Nanobody variants against the bacteriophage regulatory protein CI

Target, regulatory protein CI: MEILHSVEYAPAEARHMFDGRKAENIRIINVRGDSMSGTIEPGDLLFVDISVKSFDGDGIYAFLYDDTAHVKRLQKMKDKLLVISDNKSYAAWDPIEKDEMNRVFVFGKVIGSMPQTYRKHG

Starting nanobody, numbered sequentially: QVQLQESGGGLVQPGGSLRLSCAASGFTFSSYDMSWVRQAPGEGREWVSSIDAGNGDTYYADSVKGRFTIARDNVKNTLYLLMDSLKSDDTAVYYCARSDISTYSLSWGQGTQVTVSS

Predicted complex (target, then binder):
Amino acid sequence: MEILHSVEYAPAEARHMFDGRKAENIRIINVRGDSMSGTIEPGDLLFVDISVKSFDGDGIYAFLYDDTAHVKRLQKMKDKLLVISDNKSYAAWDPIEKDEMNRVFVFGKVIGSMPQTYRKHG
Amino acid sequence: QVQLQESGGGLVQPGGSLRLSCAASGFTFSSYDMSWVRQAPGEGREWVSSIDAGNGDTYYADSVKGRFTIARDNVKNTLYLLMDSLKSDDTAVYYCARSDISTYSLSWGQGTQVTVSS
């Protein structure tokens, strides 16, 4: 799936998600998997701020952990990082310990998502 | 087809400097965000620095800020890491990485060993 790098693509409602963020830092990608169902559904477009290279507050992130890609909610709990799937049919992770946080390679922070309607024309 | 070849590693004393290079081929280098990651013996991989394709913005892990400088040459298809004030904690294999968020992946080179003897 190709990355779309233009804010001109986003509907007016989605543009509010970019307040305080440079458009050139926003990437639009397709959601992968269903672990965030209830919040982000398969087929949705994700708006990702790629200037975020590490955890900078609770939120949804696109990241690698041990070479496996994830889109999950990350939450700080004292000196640990919780990895939360909003789809509750997924098992909880053991928290990522302080000395293990360097195993997380952050692609960026998911700042928004948008449902996509497909229409067949052929 | 992505090919990344790191060089410039070696043995250096604490407080010393090194310049790492990464020759890139098999893709349009100027179109991709690039990163350095490192792996110390017995440790997981650690993100060190990134440089964006478009605007060339640079980012650094707290552990290297003020000491390391990332740079890219889109004419020579080469990524650089200038390392100053090296510490023993900087000892690791350093990897050049191409980030591809659209496929949720990193492509790696073979790595170059940096050893800072105390």

All structures and changes in binding described here were predicted, and none was measured.

1. The mutant p.Tyr104Glu + p.Leu106Tyr altered CDR3. Tyr104 had packed against target Ile29, Arg32, Ala69 and Val71 and hydrogen-bonded to the Asn30 backbone, while Leu106 lay on target Leu64 and Phe105. Predicted affinity was far lower, and no reliable binding mode emerged. Charge at 104 or bulk at 106 may have suited this largely nonpolar surface poorly.

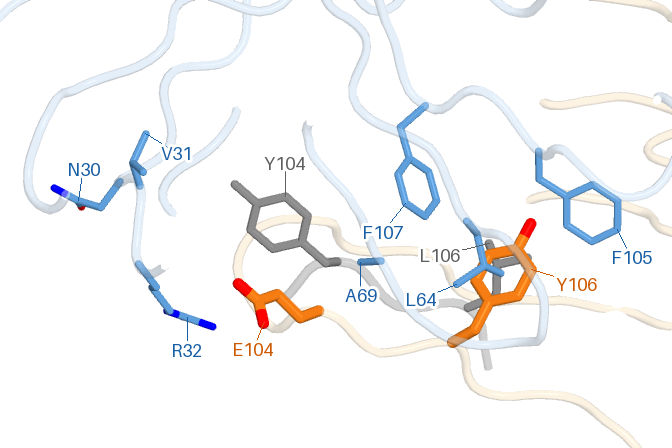
Changes p.Tyr104Glu + p.Leu106Tyr, with old side chains gray, new ones orange and target residues, including Arg32, Leu64 and Phe105, blue. In every panel, a dashed line is a polar contact in that particular model; the discussion ignores those that don't recur across predictions.

2. In p.Ile101Asn + p.Tyr104Phe, the same tyrosine changed along with CDR3 Ile101, which had contacted target Arg27, Ile29, Val48 and Phe107. The mutant came out about level in the prediction and was not kept. Asn101 only grazed the target, but Phe104 packed against target Ile29, Ala62, Ala69 and Phe107. New contacts, including a salt bridge from binder Asp33 to target Lys53, may have offset the losses.

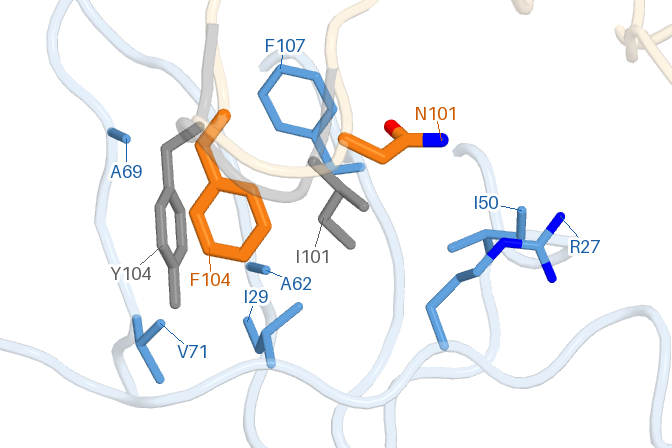
Changes p.Ile101Asn + p.Tyr104Phe with target Ile29, Ala62, Ala69 and Phe107.

3. The change p.Gly54His replaced a CDR2 glycine that had no steady target contact. It was predicted to improve binding, and the mutant became the parent sequence. His54 lay against target Glu24 and hydrogen-bonded to its backbone, to Asn25 and to Arg27, while binder Trp47 gained a backbone hydrogen bond with target Asn102. The imidazole, both a donor and an acceptor, probably suited this polar patch.

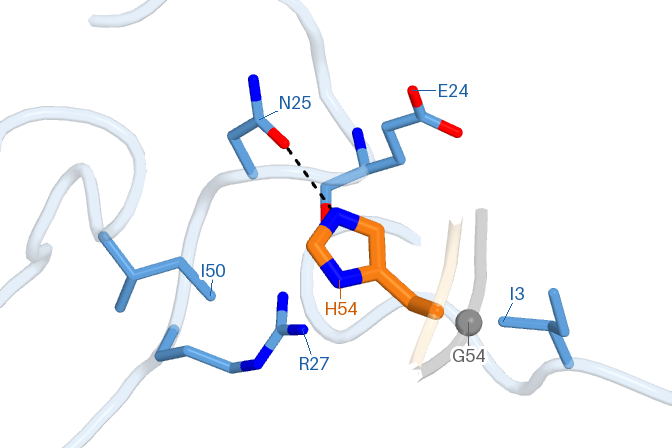
Change p.Gly54His with target Glu24, Asn25 and Arg27.

4. In CDR1, p.Ser35Asp replaced a serine resting on target Phe105. The change was predicted to destabilize the complex greatly. The binder could not be placed with confidence, possibly because burying a carboxylate against an aromatic ring is costly.

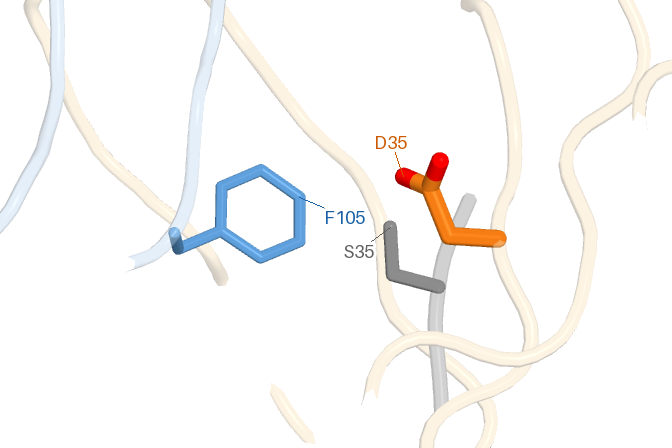
Change p.Ser35Asp with target Phe105.

5. The change p.Asp52Leu removed a CDR2 salt bridge to target Lys53. This mutant came out ahead in the prediction and became the parent sequence. Leu52 only brushed target Asn25, Ile50, Ser51 and Lys53, but binder His54 gained packing against target Asn25. The bridge may have contributed less than a better-seated loop did.

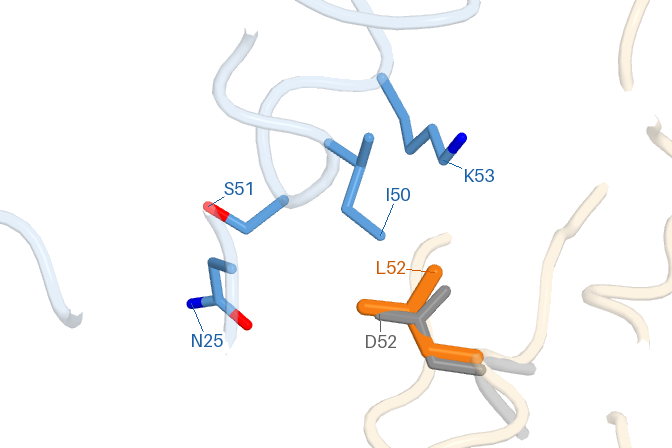
Change p.Asp52Leu with target Asn25, Ile50, Ser51 and Lys53.

6. In CDR3, p.Ser99Arg replaced a serine in light contact with target Phe105. It was expected to reduce affinity sharply. No dependable complex was modelled, perhaps because a long, positive side chain fitted poorly near target Lys53.

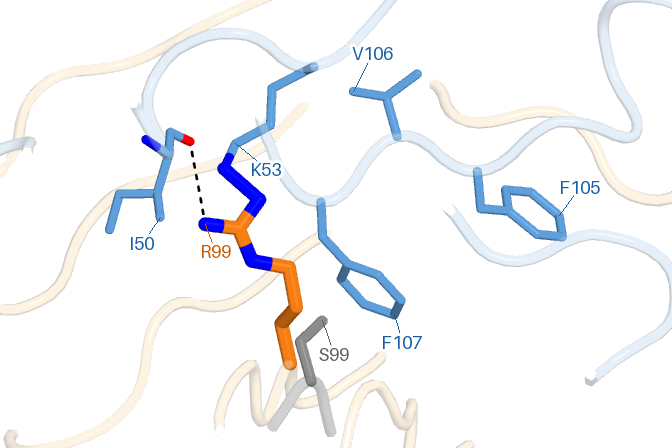
Change p.Ser99Arg with target Lys53, Phe105 and Phe107.

7. The change p.Asp100Ser affected a CDR3 aspartate that only skimmed target Phe107. Predicted affinity was much lower. Ser100 made similarly faint contact, while binder Tyr104 lost target Val71 and binder Ser99 settled onto target Phe105. These small shifts did not explain the size of the loss.

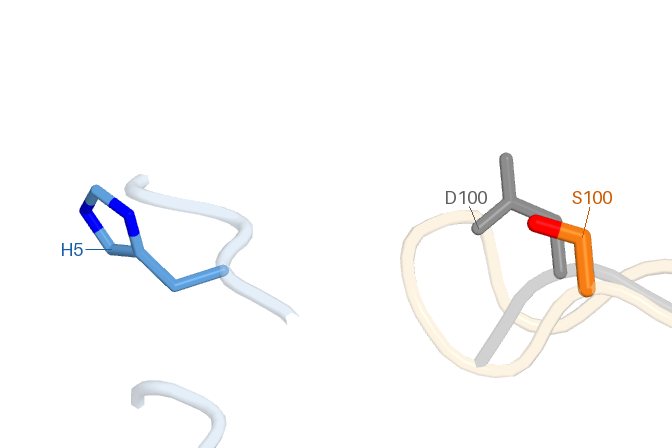
Change p.Asp100Ser with target His5.

8. The CDR3 mutant p.Ser102Thr + p.Leu106Glu replaced a serine grazing target Leu4, His5 and Ser6, and the leucine on target Leu64 and Phe105. It came out far behind in the prediction, with no reliable placement. A charge on that hydrophobic patch was a plausible cause, although neither change was tested alone.

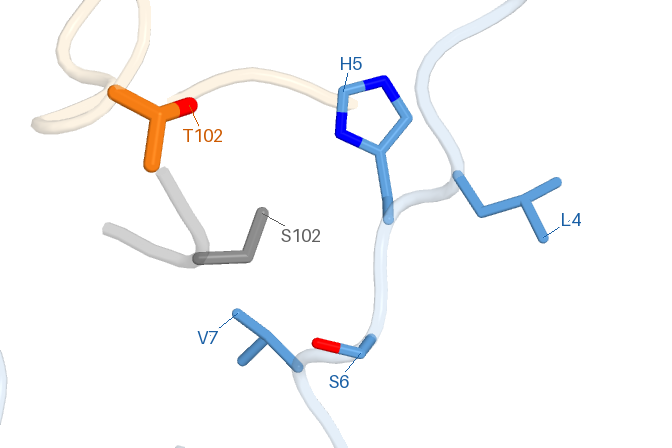
Change p.Ser102Thr with target Leu4, His5 and Ser6, the mutant overlaid on the parent's pose.

9. With p.Ser35Met, the CDR1 serine on target Phe105 gave way to a longer side chain. Predicted affinity was essentially unchanged, and the parent sequence stayed. Met35 kept the contact, binder Trp108 joined it, and binder Leu106 reached target Phe107. The site apparently tolerated neutral bulk better than negative charge.

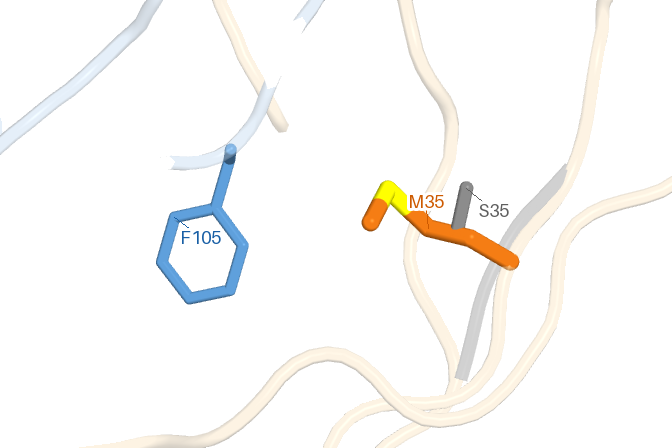
Change p.Ser35Met with target Phe105.

10. In CDR2, p.Asn55Arg replaced an asparagine lightly touching target Glu24 and Asn25. It was predicted to impair binding severely. Arg55 formed a salt bridge with target Glu24, and other bridges appeared elsewhere, but binder His54 lost its hold on Glu24 and its hydrogen bond to target Asn25. Displacing the histidine probably outweighed the new charge pairs.

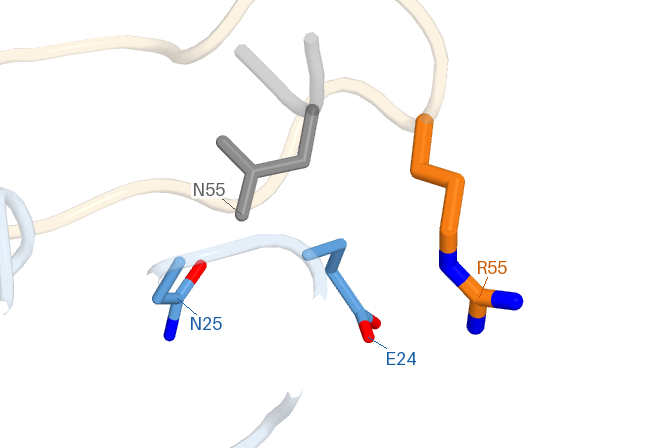
Change p.Asn55Arg with target Glu24 and Asn25.

11. The mutant p.Tyr59Asn + p.Ser99Glu altered a CDR2 tyrosine lying on target Ser51 and Lys53, and the CDR3 serine beside target Phe105. It was expected to enhance affinity and became the parent sequence. Asn59 retained the Lys53 contact, Glu99 formed a salt bridge with Lys53 and packed against Phe105, and binder Leu106 gained target Phe107. Charge pairing would also fit the arginine result at 99, but neither change was isolated.

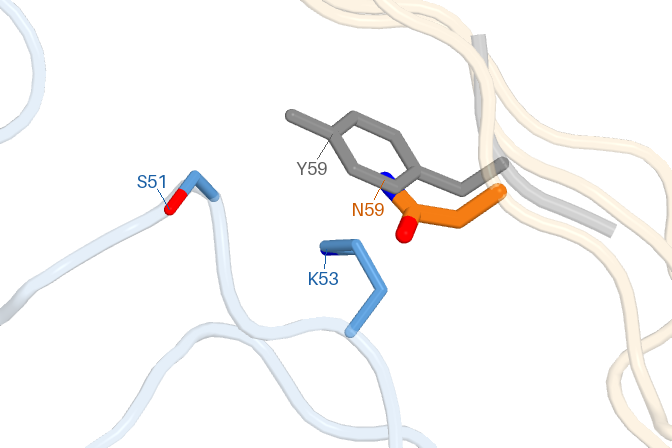
Change p.Tyr59Asn with target Ser51 and Lys53.

12. In p.Glu99Leu + p.Leu106Thr, CDR3 exchanged the glutamate paired with target Lys53 and the leucine covering target Leu64, Phe105 and Phe107. Predicted affinity was far lower, and the binding mode was uncertain. Loss of the salt bridge, of hydrophobic coverage or of both could have been responsible.

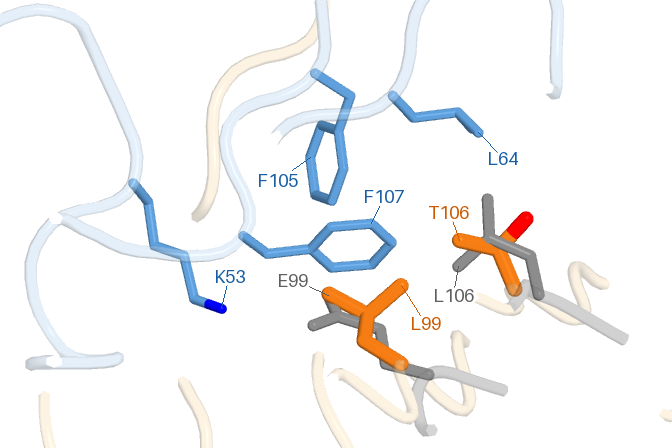
Changes p.Glu99Leu + p.Leu106Thr with target Lys53, Leu64, Phe105 and Phe107.

13. The change p.His54Asp replaced the CDR2 histidine that packed against and hydrogen-bonded to target Glu24 and Asn25. The mutant came out behind in the prediction. Asp54 formed a salt bridge with target Arg27 instead, while binder Leu52 lost its packing on target Ser51 and binder Trp47 its bond to target Asn102. New charge pairs again seemed a poor substitute for the histidine's contacts.

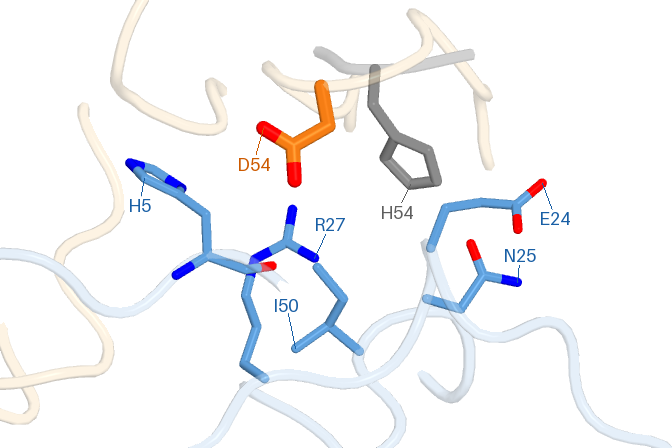
Change p.His54Asp with target Glu24, Asn25 and Arg27.

14. The mutant p.Asp100Tyr + p.Ile101Phe altered CDR3, where Asp100 had skimmed target Phe107 and Ile101 had sat against target Ile29, Val48 and Phe107. It was predicted to destabilize the complex strongly. Tyr100 found no lasting partner. Phe101 added target Arg27 and Ile50, but binder Tyr104 shifted from target Asn30, Arg32 and Val71 toward Ala62 and Phe107. The larger ring may have crowded Tyr104, although losing Asp100 might have sufficed.

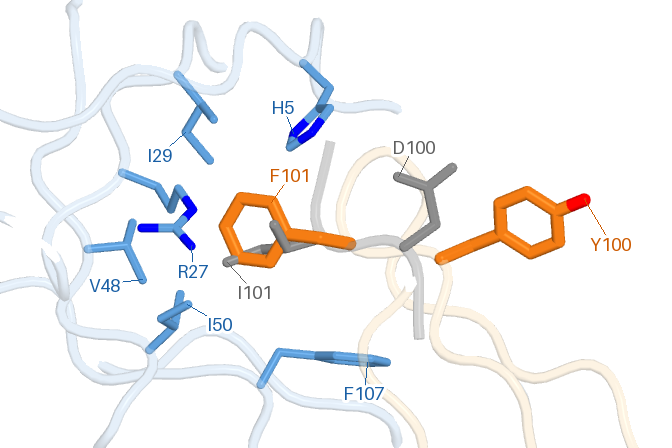
Changes p.Asp100Tyr + p.Ile101Phe with target Arg27, Ile29, Val48, Ile50 and Phe107.

15. The change p.Tyr104Asp replaced the CDR3 tyrosine that spanned target Ile29, Arg32, Ala69 and Val71 and bonded to the Asn30 backbone. A large reduction in affinity was expected. Asp104 retained only Ala69, suggesting that a short, charged side chain could not cover this mostly hydrophobic site as a ring could.

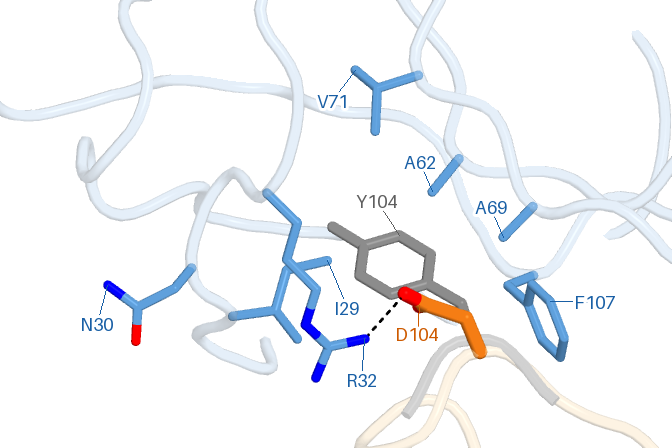
Change p.Tyr104Asp with target Ile29, Asn30, Arg32, Ala69 and Val71.

16. In CDR2, p.Ser50Pro replaced a serine resting against target Lys53. The mutant came out far behind in the prediction. Pro50 kept that contact, but binder Ser35 and Asn59 lost their packing, and binder Trp47 its bond to target Asn102. Proline, which is rigid and lacks a backbone NH, may have distorted the surrounding structure.

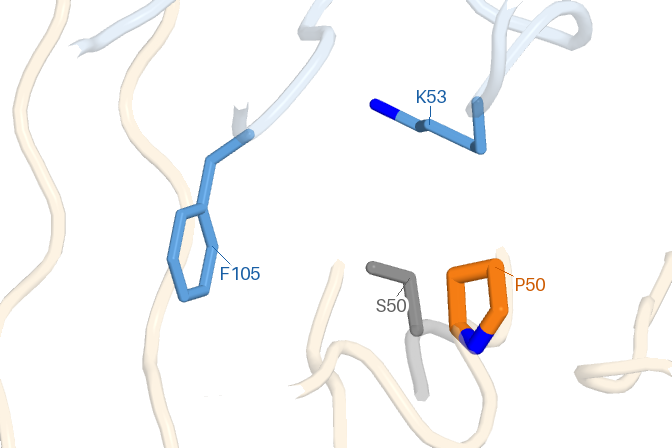
Change p.Ser50Pro with target Lys53 and Phe105.

17. The change p.Ser50Met lengthened the same side chain beside target Lys53. It was predicted to impair binding greatly. Met50 contacted target Ile50 instead and, despite gains elsewhere, binder Ser35 lost target Phe105, while binder Glu46 and Trp47 lost contacts with target Asn102. Both substitutions suggested that the small serine let this face seat properly.

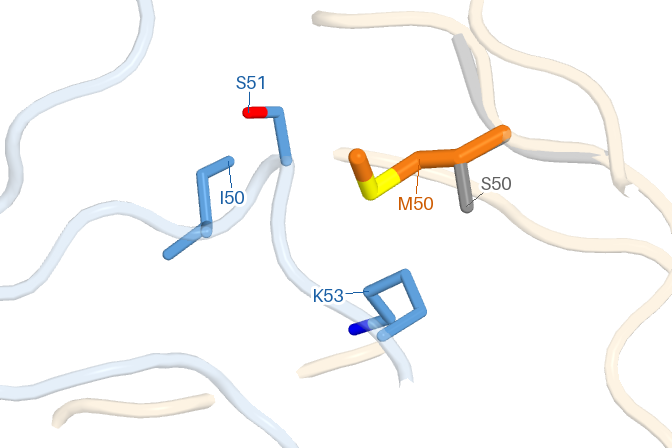
Change p.Ser50Met with target Ile50, Ser51 and Lys53, the parent overlaid on the mutant's pose.

18. With p.Asp100Trp, a large aromatic residue replaced the CDR3 aspartate at the edge of target Phe107. Predicted affinity was much lower. Trp100 merely brushed target Ser6, and binder Ser50 lost target Lys53. Since small and large replacements fared alike, Asp100 may have supported the loop's shape, which the contacts could not establish.

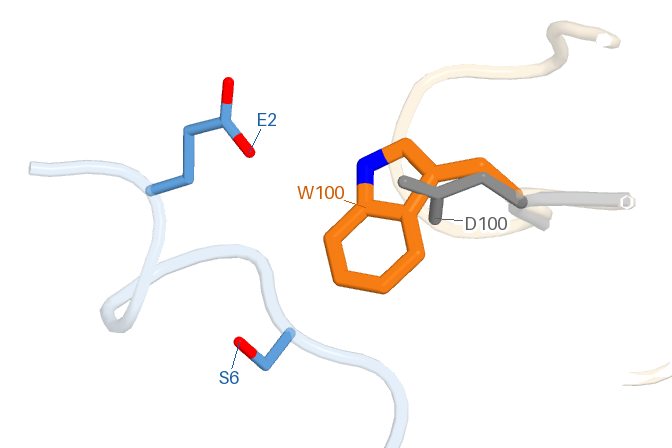
Change p.Asp100Trp with target Glu2 and Ser6.

19. The change p.Leu106Val shortened the CDR3 leucine on target Leu64, Phe105 and Phe107. It was expected to reduce affinity steeply. Val106 kept the same partners, so the contacts did not explain the result. The shorter, β-branched side chain may have fitted less snugly.

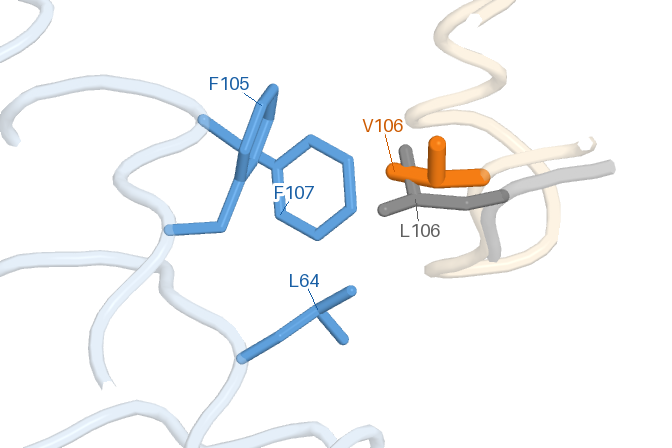
Change p.Leu106Val with target Leu64, Phe105 and Phe107.

The best design was mutant 11, carrying p.Asp52Leu + p.Gly54His + p.Tyr59Asn + p.Ser99Glu. It came out far ahead of the starting nanobody in the prediction, with a confidently modelled interface.

Final sequence: QVQLQESGGGLVQPGGSLRLSCAASGFTFSSYDMSWVRQAPGEGREWVSSILAHNGDTNYADSVKGRFTIARDNVKNTLYLLMDSLKSDDTAVYYCAREDISTYSLSWGQGTQVTVSS

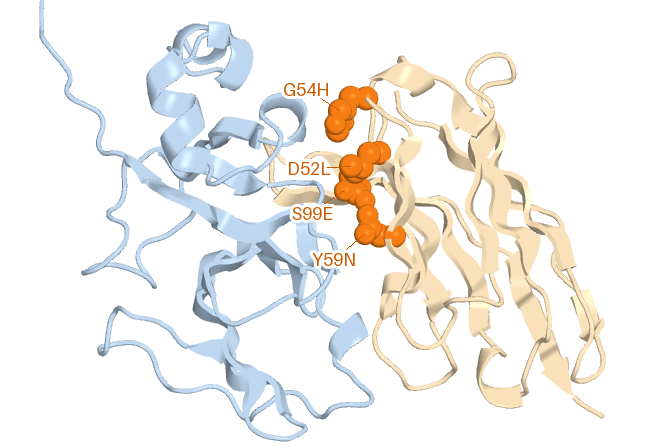
The final complex, with the target pale blue, the binder pale orange and side chains that differ from the start as orange spheres.

Overall, the predictions favored a hydrophobic CDR3 surface over the target's strands: an aromatic residue at 104 against target Ile29 and Ala69, and leucine at 106 against target Leu64, Phe105 and Phe107. Binder Ile101 covered target Ile29, Val48 and Phe107, although asparagine was tolerated there alongside Phe104. Framework Val37, Arg45, Glu46 and Trp47 also contacted the target but were never varied.

Around this core, the predictions favored histidine at 54 for hydrogen bonds to target Glu24 and Asn25, and leucine over aspartate at 52. Glutamate at 99, facing target Lys53, was favored in combination with asparagine at 59. Binder Ser50 and Asp100 were best retained despite their modest contacts, and position 35 accepted serine or methionine. The predictions disfavored aspartate at 35, 54 or 104, arginine at 55 or 99, and every mutant that replaced Leu106. Added salt bridges brought no predicted benefit when they came at the expense of the contacts made by His54.